The target is the bacterial 50S ribosomal protein L7/L12. Its binding site combines a set of strands, one offering backbone hydrogen bonds, with a proline-containing hydrophobic patch and neighbouring helical residues.

Target sequence: MTKTKTNEELFKTYQQLLQFAQNSLTKAEMELKRVKVTLGQLANFDPNNPEALASYLEEVKGNHPEALKTYSDEGLEVIEGVFDGYYMIGADQKKYPVPLNYSSKTKLIPGDVLKLKITPDGKFIYKLIKPAERKHIRAVLSKTDDNKFTANTDDGKVYFLNQAAVSFYLGNPGDELYIIINEKDEGLFAAIEAIIKK

Starting minibinder, 81 residues: MPYTPDRGGMNEEGEWVMNFKYMVKLFAKIIEQMTRRQLLEHRAIVRYQIREAKAKPTRANKSLLPYYQGLLAVIDEVLAR

Backbone model:
């Protein structure tokens, strides 16, 4: 048994345990956020105290700008919406689909404003009309117990990644990557800018 | 090379054009990897969207209905496994 090999193995074990603890903490935080959102919308309805429910809803909505439009252009219905990481959210709070290959290729982030035209023959036509301010940070690719890819930053924050984007970059857990997030750090999703294979 | 509606792509005007049948295929791959909890959450959203599309048959909703129905069929098939 060599001291050099044992020290390297111990250091690697330390890093794996730290990453496991960070992933476990993030999973717990996501579950807590999910419970809080659900309970906030359902459990605090009190006709005698509607202000508490309204305050919580405003906290959840605090970083979603408005002034979205729905209009006709050349006989087509045109819908504007804010990307949330999976869907485009219109002014009516309706969720519109966004193709995963489009969002991954164009590196959409939560807060991007999209325009959608839907033709009578079933084509969906998307355009990015107002990009959100972007922040670029370094992270490590990881995978949760429920098979979701995440990006774990040095300060312990965790962002979900589009699975199609991870596949496009041939990413594996442990890879170093650069991600793109909303500058205000509002949202649970990141776009992949690059993966650094080591 | 001619546009192929199966994969979608960027047109010359900088717009992404996609056929909804291919969108169902893309999401099916993700749905097959979801947990049961995630599947139930998505099913609720899709069922709500189907009810909305049937109740208000706008042009957009008529176009979205087959997409959501296709997605629901995939979710239900995976849940039944």
């Amino acid at each position: 048994m060599t001291k050099t090999k044992t020290n390297e193995e111990l250091f690697k074990t330390y890093q794996q345990l730290l990453q496991f603890a960070q992933n476990s903490l993030t999973k717990a935080e996501m579950e807590l956020k999910r419970v809080k959102v659900t309970l906030g919308q359902l459990a605090n309805f009190d006709p005698n105290n509607p202000e508490a429910l309204a305050s919580y809803l405003e906290e959840v909505k605090g970083n979603h700008p408005e002034a979205l439009k729905t209009y006709s252009d050349e006989g087509l219905e045109v819908i504007e919406g804010v990307f949330d990481g999976y869907y485009m959210i219109g002014a009516d709070q309706k969720k519109y689909p966004v193709p995963l290959n489009y969002s991954s290729k164009t590196k959409l982030i939560p807060g991007d404003v999209l325009k959608l035209k839907i033709t009578p023959d079933g084509k969906f036509i998307y355009k990015l009309i107002k990009p959100a301010e972007r922040k670029h940070i370094r992270a490590v690719l990881s995978k949760t117990d429920d098979n979701k890819f995440t990006a774990n930053t040095d300060d312990g924050k965790v962002y979900f990644l589009n699975q199609a984007a991870v596949s496009f970059y041939l990413g594996n857990p442990g890879d170093e990557l650069y991600i793109i997030i909303n500058e205000k750090d509002e949202g649970l999703f990141a776009a992949i800018e690059a993966i650094i294979k080591k | 090379m001619p546009y192929t509606p199966d994969r979608g792509g960027m047109n010359e005007e900088g717009e992404w054009v996609m056929n909804f049948k291919y969108m169902v295929k893309l999401f099916a791959k993700i749905i097959e990897q979801m947990t049961r909890r995630q599947l139930l959450e998505h099913r609720a959203i899709v069922r709500y969207q189907i009810r909305e599309a049937k109740a208000k048959p706008t042009r957009a909703n008529k176009s979205l209905l087959p997409y959501y129905q296709g997605l629901l069929a995939v979710i239900d098939e995976v849940l039944a496994r």

At the outset, binder Trp16 and Met18 pair through their backbones with target Tyr126 and Phe124. The binder's first and third helices cover target Pro97, Pro99, Leu100 and Phe124. All structures, and every gain, loss or lack of change described here, are computed rather than measured. Each candidate is made from, and compared with, the best design so far, called the incumbent.

## Candidate 1: Met23Phe + Leu26Met

In the binder's first helix, Met23 rests on target Pro97, Pro99 and Phe124, and Leu26 on Pro99 and Asn101. Replacing both is predicted to impair binding, so the starting design stays. The candidate cannot be placed reliably on the target. A rigid ring may fit poorly where flexible methionine lay, but either replacement could be responsible.

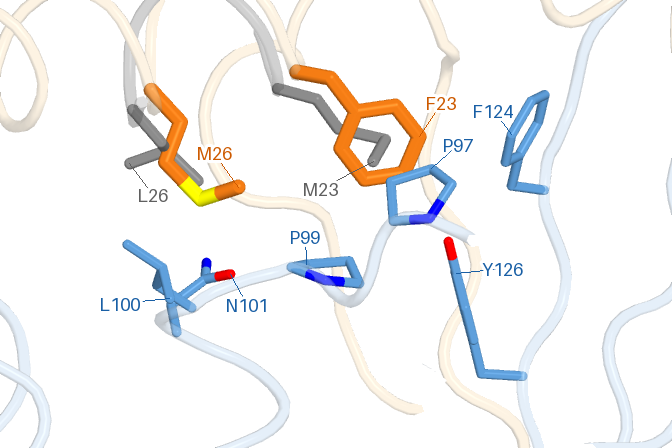
Met23Phe + Leu26Met, with old side chains in gray, new ones in orange and target residues, including Pro97, Pro99, Asn101 and Phe124, in blue. Each close-up shows one of several predicted models, with close polar atoms joined by dashes; the description keeps to bonds found in a majority of the models.

## Candidate 2: Trp16Tyr

Trp16, on the binder's second strand, lies against target Asn101, Tyr102 and Tyr126. Tyrosine is level by the score and is not adopted. It keeps the backbone pairing, contacts target Pro99, Tyr102 and Tyr126, and hydrogen-bonds to Asn101, suggesting that either aromatic ring can serve.

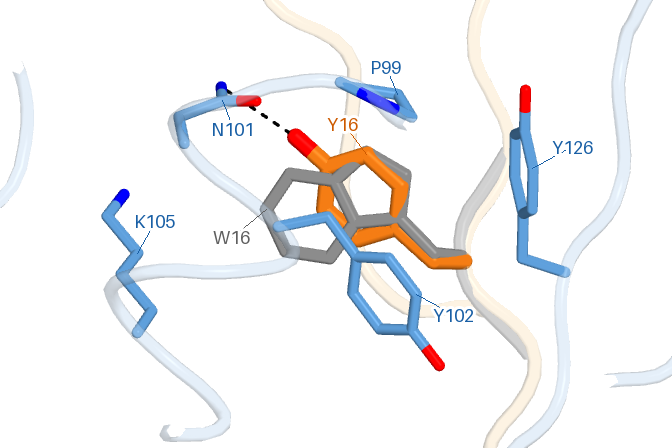
Trp16Tyr beside target Pro99, Asn101, Tyr102 and Tyr126.

## Candidate 3: Glu41Met + Leu64Tyr

Binder Glu41, in the second helix, has no lasting target contact, whereas Leu64, in the third, sits among target Tyr96, Pro97, Ile118 and Phe124. The pair brings a predicted loss and is dropped. The modelled arrangement is uncertain, though tyrosine may be too bulky and polar for leucine's hydrophobic niche.

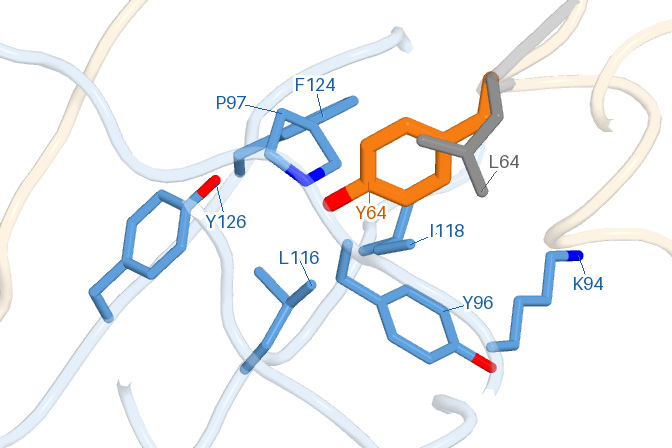
Leu64Tyr laid onto the incumbent's pose, near target Tyr96, Pro97, Ile118 and Phe124.

## Candidate 4: Phe27Tyr + Thr35Ile

Phe27, in the binder's first helix, contacts target Leu100, while loop residue Thr35 has no steady partner. This candidate is far inferior by the score and is set aside. No dependable complex emerges. The added hydroxyl might be hard to accommodate, or isoleucine might disturb the loop.

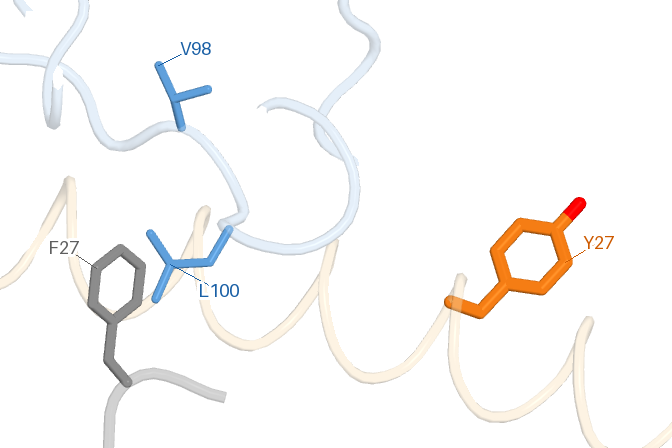
Phe27Tyr overlaid on the incumbent's pose, with target Val98 and Leu100.

## Candidate 5: Thr35Lys + Gln38Ile

Binder Thr35 again changes, now with second-helix Gln38, which only grazes target Asp146. These replacements are predicted to diminish binding sharply, and neither is kept. The candidate's placement is unresolved, and such sparse original contacts do not explain so large a loss.

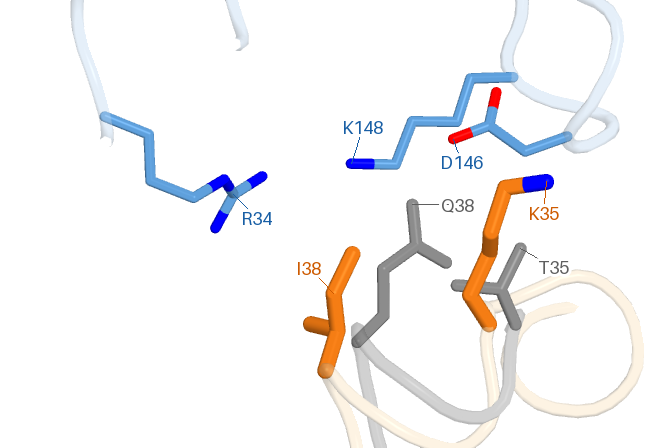
Thr35Lys + Gln38Ile laid onto the incumbent's pose, near target Arg34, Asp146 and Lys148.

## Candidate 6: Met18Gly

Just beyond the binder's second strand, Met18 touches target Pro99 and shares a backbone hydrogen bond with Phe124. Glycine is predicted to destabilize the complex, and methionine stays. No trustworthy binding geometry is found. Removing the side chain probably costs hydrophobic packing and loosens the backbone that pairs with the target.

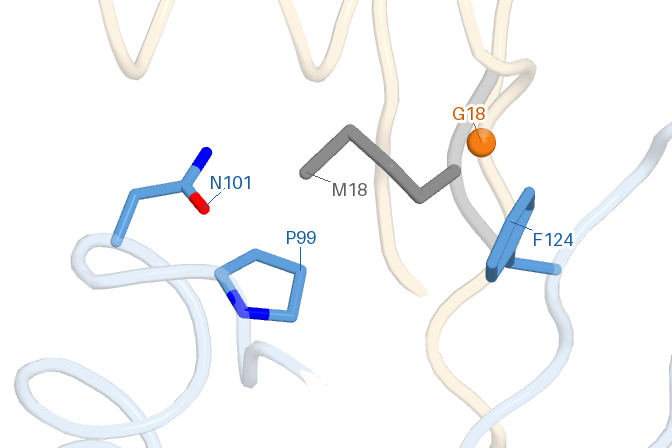
Met18Gly with target Pro99, Asn101 and Phe124.

## Candidate 7: Ala60Tyr

Ala60, in the binder's third helix, makes glancing contact with target Glu77, Ile79 and Ile118. Tyrosine is inferior by the score and is discarded. The candidate's position on the target is doubtful, but a plausible inference is that the gap beside alanine cannot hold a large ring.

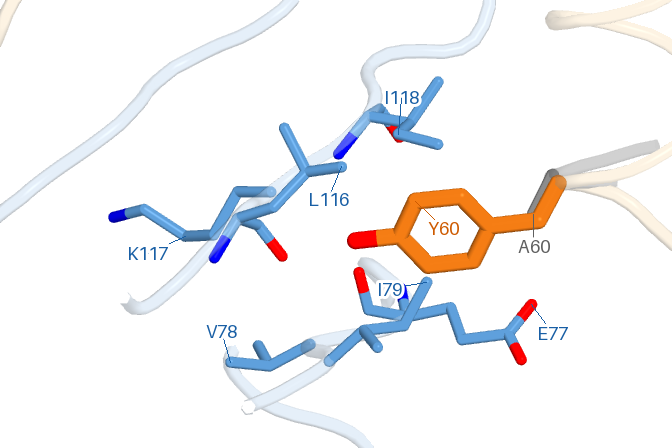
Ala60Tyr superimposed on the incumbent's pose, by target Glu77, Ile79 and Ile118.

## Candidate 8: Glu15Asp + Gln33Thr

Binder strand residue Glu15 forms a salt bridge with target Lys117 and touches Ile125 and Lys127; first-helix Gln33 hydrogen-bonds to target Gln163. Predicted binding is essentially unchanged, so the incumbent stands. Asp15 bridges to target Lys127 instead, and Thr33 keeps the bond to Gln163. The shorter side chains appear to do comparable polar work.

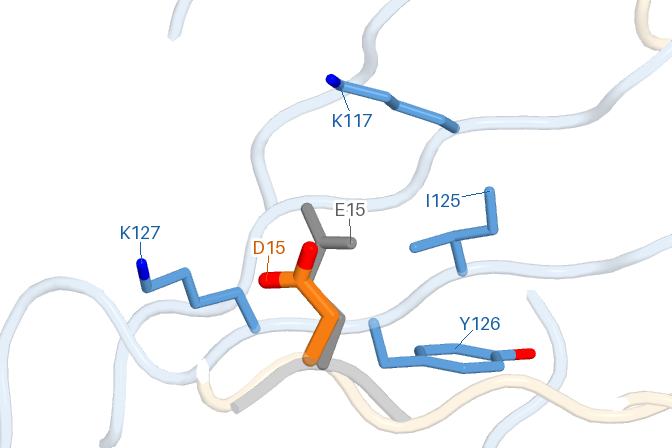
Glu15Asp among target Lys117, Ile125 and Lys127.

## Candidate 9: Arg59Tyr + Ser63Asn

In the binder's third helix, Arg59 hydrogen-bonds to the backbone of target Gly75 and leans on Pro120, while Ser63 bonds to the backbone of target Thr119. The predicted effect is neutral, and the pair is not retained. Tyr59 contacts target Leu76, Glu77 and Pro120 and bonds to the backbone of Ile118, a residue that binder Asn63 also touches. The new contacts seem to offset those surrendered.

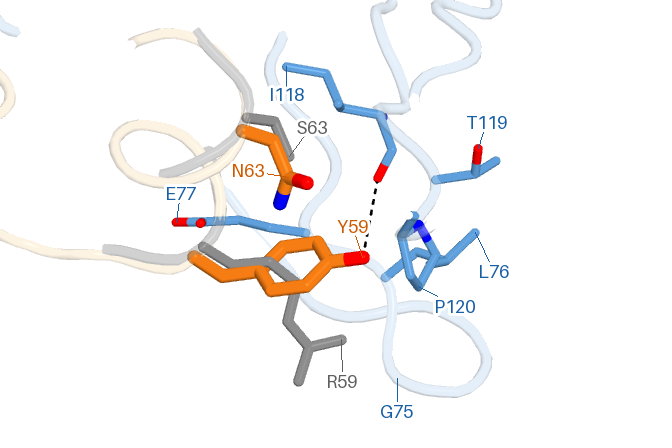
Arg59Tyr + Ser63Asn near target Gly75, Glu77, Ile118 and Pro120, with the old binder laid onto the new pose.

## Candidate 10: Leu26Val + Phe27Gln

Binder Leu26 contacts target Pro99 and Asn101, and its helical neighbour Phe27 contacts Leu100. Together the replacements are predicted to boost binding greatly, making this the incumbent. Gln27 still touches target Leu100 and adds a hydrogen bond to Tyr86, while the smaller Val26 keeps Asn101 but not Pro99. The flexible amide may reach a polar partner that a rigid ring serves poorly, although its effect is not isolated.

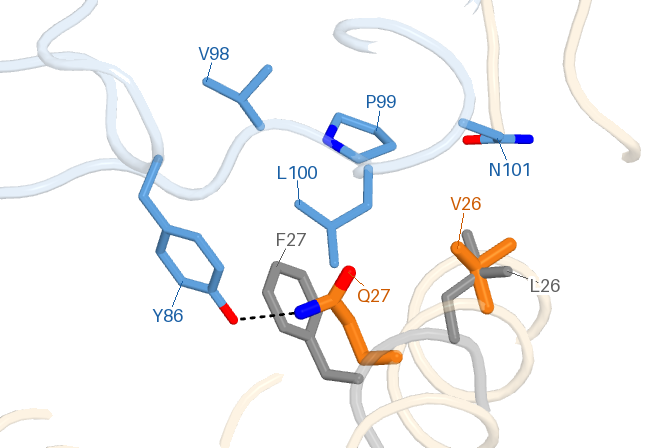
Leu26Val + Phe27Gln with target Tyr86, Pro99, Leu100 and Asn101.

## Candidate 11: Val17Tyr

Val17, on the binder's second strand, lies against target Ile125. Tyrosine gives a predicted gain and is carried forward. Its partner is still Ile125, but contacts shift nearby: binder Arg7 makes a backbone hydrogen bond to target Asn101, binder Met10 meets Tyr102, and binder Trp16 trades packing against Tyr126 for Pro99. Binder Phe20 loses touch with target Gly122. The benefit may come from this reseating.

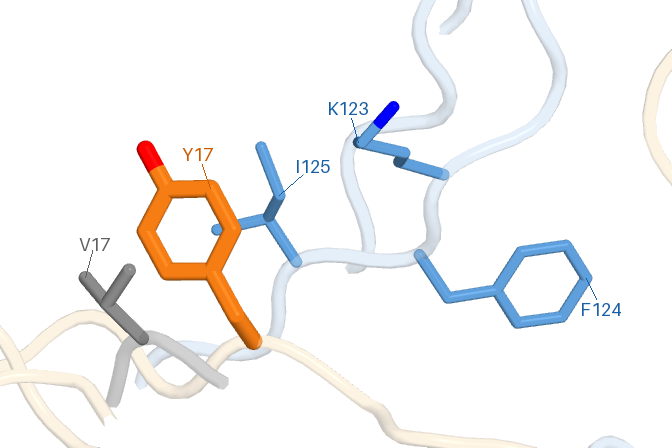
Val17Tyr alongside target Lys123, Phe124 and Ile125.

## Candidate 12: Trp16Asn

Binder Trp16 now spans target Pro99, Asn101, Tyr102 and Lys105, with its backbone bonded to Tyr126. Asparagine is predicted to diminish binding and is rejected. The backbone bond survives, but packing shrinks to Tyr102 alone. Given the earlier neutral result with tyrosine, a broad aromatic surface probably matters here.

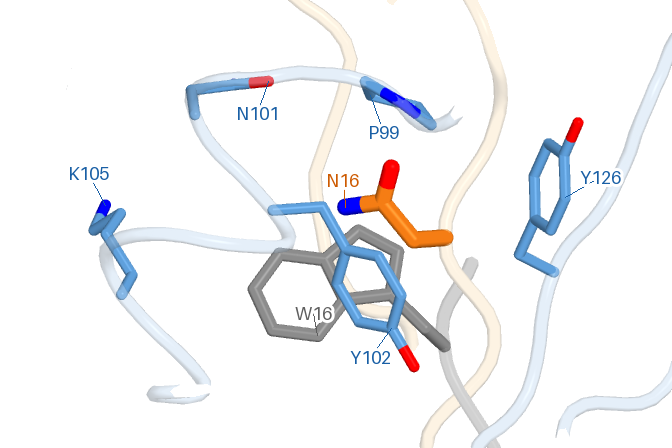
Trp16Asn facing target Pro99, Asn101, Tyr102, Lys105 and Tyr126.

## Candidate 13: Arg7Pro + Met10Leu

Binder loop residue Arg7 bonds through its backbone to target Asn101, and first-strand Met10 touches target Tyr102. The candidate roughly ties by the score, leaving the incumbent in place. Pro7, which lacks a backbone amide hydrogen, holds no steady contact, while Leu10 reaches target Tyr102 and Thr106. Perhaps the lost bond matters little, or the added packing compensates.

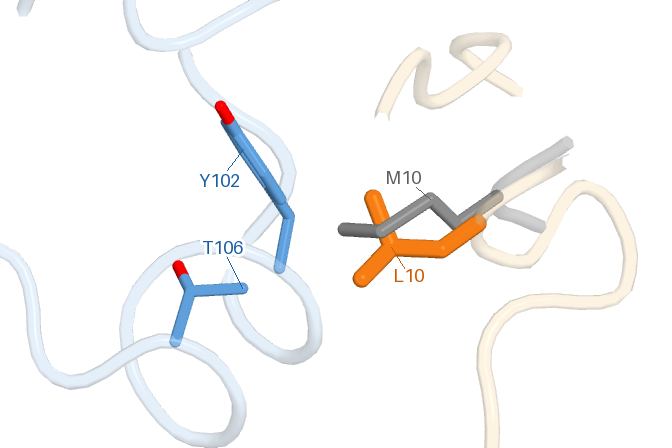
Met10Leu by target Tyr102 and Thr106, with the old binder overlaid on the new pose.

## Candidate 14: Val26Leu + Ile45Phe

In the incumbent, binder Val26 touches target Leu100, and second-helix Ile45 has no persistent target contact. The pair is predicted to stabilize the complex, and both replacements are kept. The restored Leu26 contacts target Leu100 and Asn101, while Phe45 reaches Tyr87 and Lys95. Binder Tyr22 and Lys62 also gain contacts, with target Asn101 and the Pro120 backbone respectively. The larger side chains probably extend the packed surface, but their contributions cannot be separated.

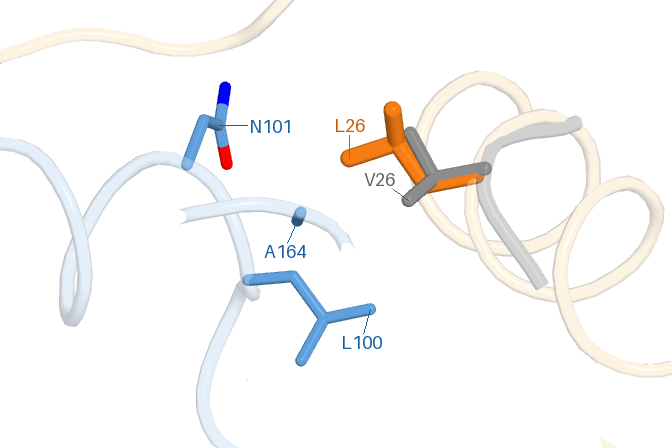
Val26Leu next to target Leu100, Asn101 and Ala164.

## Candidate 15: Glu13Gln

Glu13, in a binder loop, uses its backbone to hydrogen-bond to target Lys127. Removing its charge makes no appreciable difference to predicted binding, and glutamate stays. Gln13 forms the same bond, which presumably depends little on the side chain.

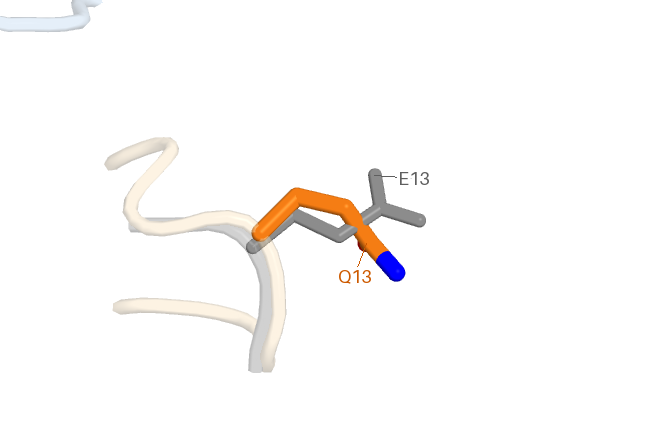
Glu13Gln, with no target residue near enough to be drawn.

## Candidate 16: Phe20Tyr + Arg59Trp

Phe20, in the binder's first helix, rests on target Phe124, while binder Arg59 engages the target's Gly75 backbone and Pro120. The result is a large predicted loss, and the incumbent remains. Tyr20 keeps Phe124 and adds packing and a backbone bond with target Gly122, but Trp59 touches only Glu77, and binder Met18 stops packing against target Pro97 and Phe124. Unlike arginine or tyrosine at position 59, tryptophan neither bonds to the target backbone nor meets Pro120. That may contribute, though Tyr20 could share the responsibility.

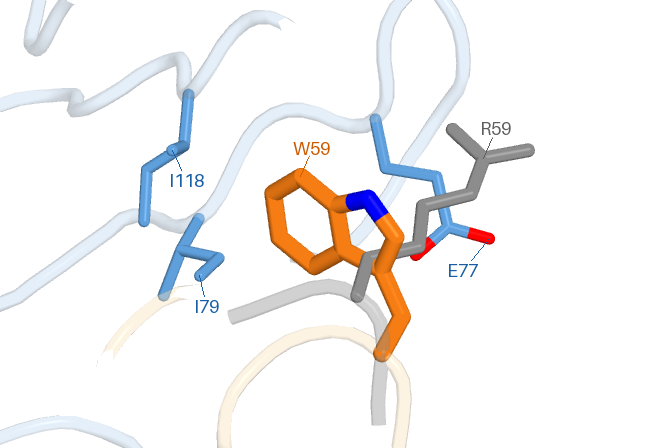
Arg59Trp near target Glu77, Ile79 and Ile118, with the old binder laid onto the new pose.

## The final design and the target's preferences

Candidate 14 is the best design overall and is far superior to the start by the score. Its net replacements are Val17Tyr + Phe27Gln + Ile45Phe, and its interface is modelled with confidence.

Final sequence: MPYTPDRGGMNEEGEWYMNFKYMVKLQAKIIEQMTRRQLLEHRAFVRYQIREAKAKPTRANKSLLPYYQGLLAVIDEVLAR

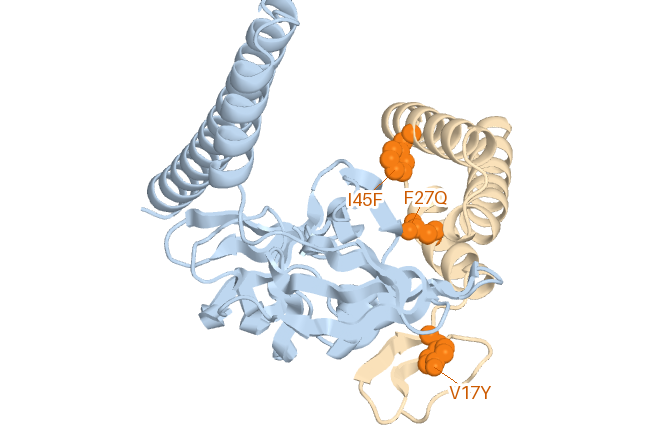
The whole final complex, with the target in pale blue, the binder in pale orange and side chains that differ from the start as orange spheres.

The predictions favor a binder whose positions 16 and 18 pair with the backbone of target Tyr126 and Phe124. This segment does best with an aromatic ring at 16, tyrosine at 17 against target Ile125, and methionine at 18. Either acidic residue at 15 can find a target lysine. Hydrophobic binder residues Phe20, Met23, Leu26 and Leu64 cover the patch formed by target Pro97, Pro99, Leu100 and Phe124.

Around that core, the favored design places glutamine at 27 to bond with target Tyr86 and phenylalanine at 45 against Tyr87 and Lys95, although each arrives with a second replacement. Position 59 appears to suit a side chain that hydrogen-bonds to the target backbone, while 7, 10, 13 and 33 tolerate the changes tried.

The predictions argue against shrinking binder residues 16 or 18 and against a large ring at 60. On the less direct evidence of paired replacements, they also discourage aromatic rings at 23 and 64, tyrosine at 27, the combination of Tyr20 and Trp59, and disturbing Thr35 and Gln38, both of which meet target Asp146 in the final model.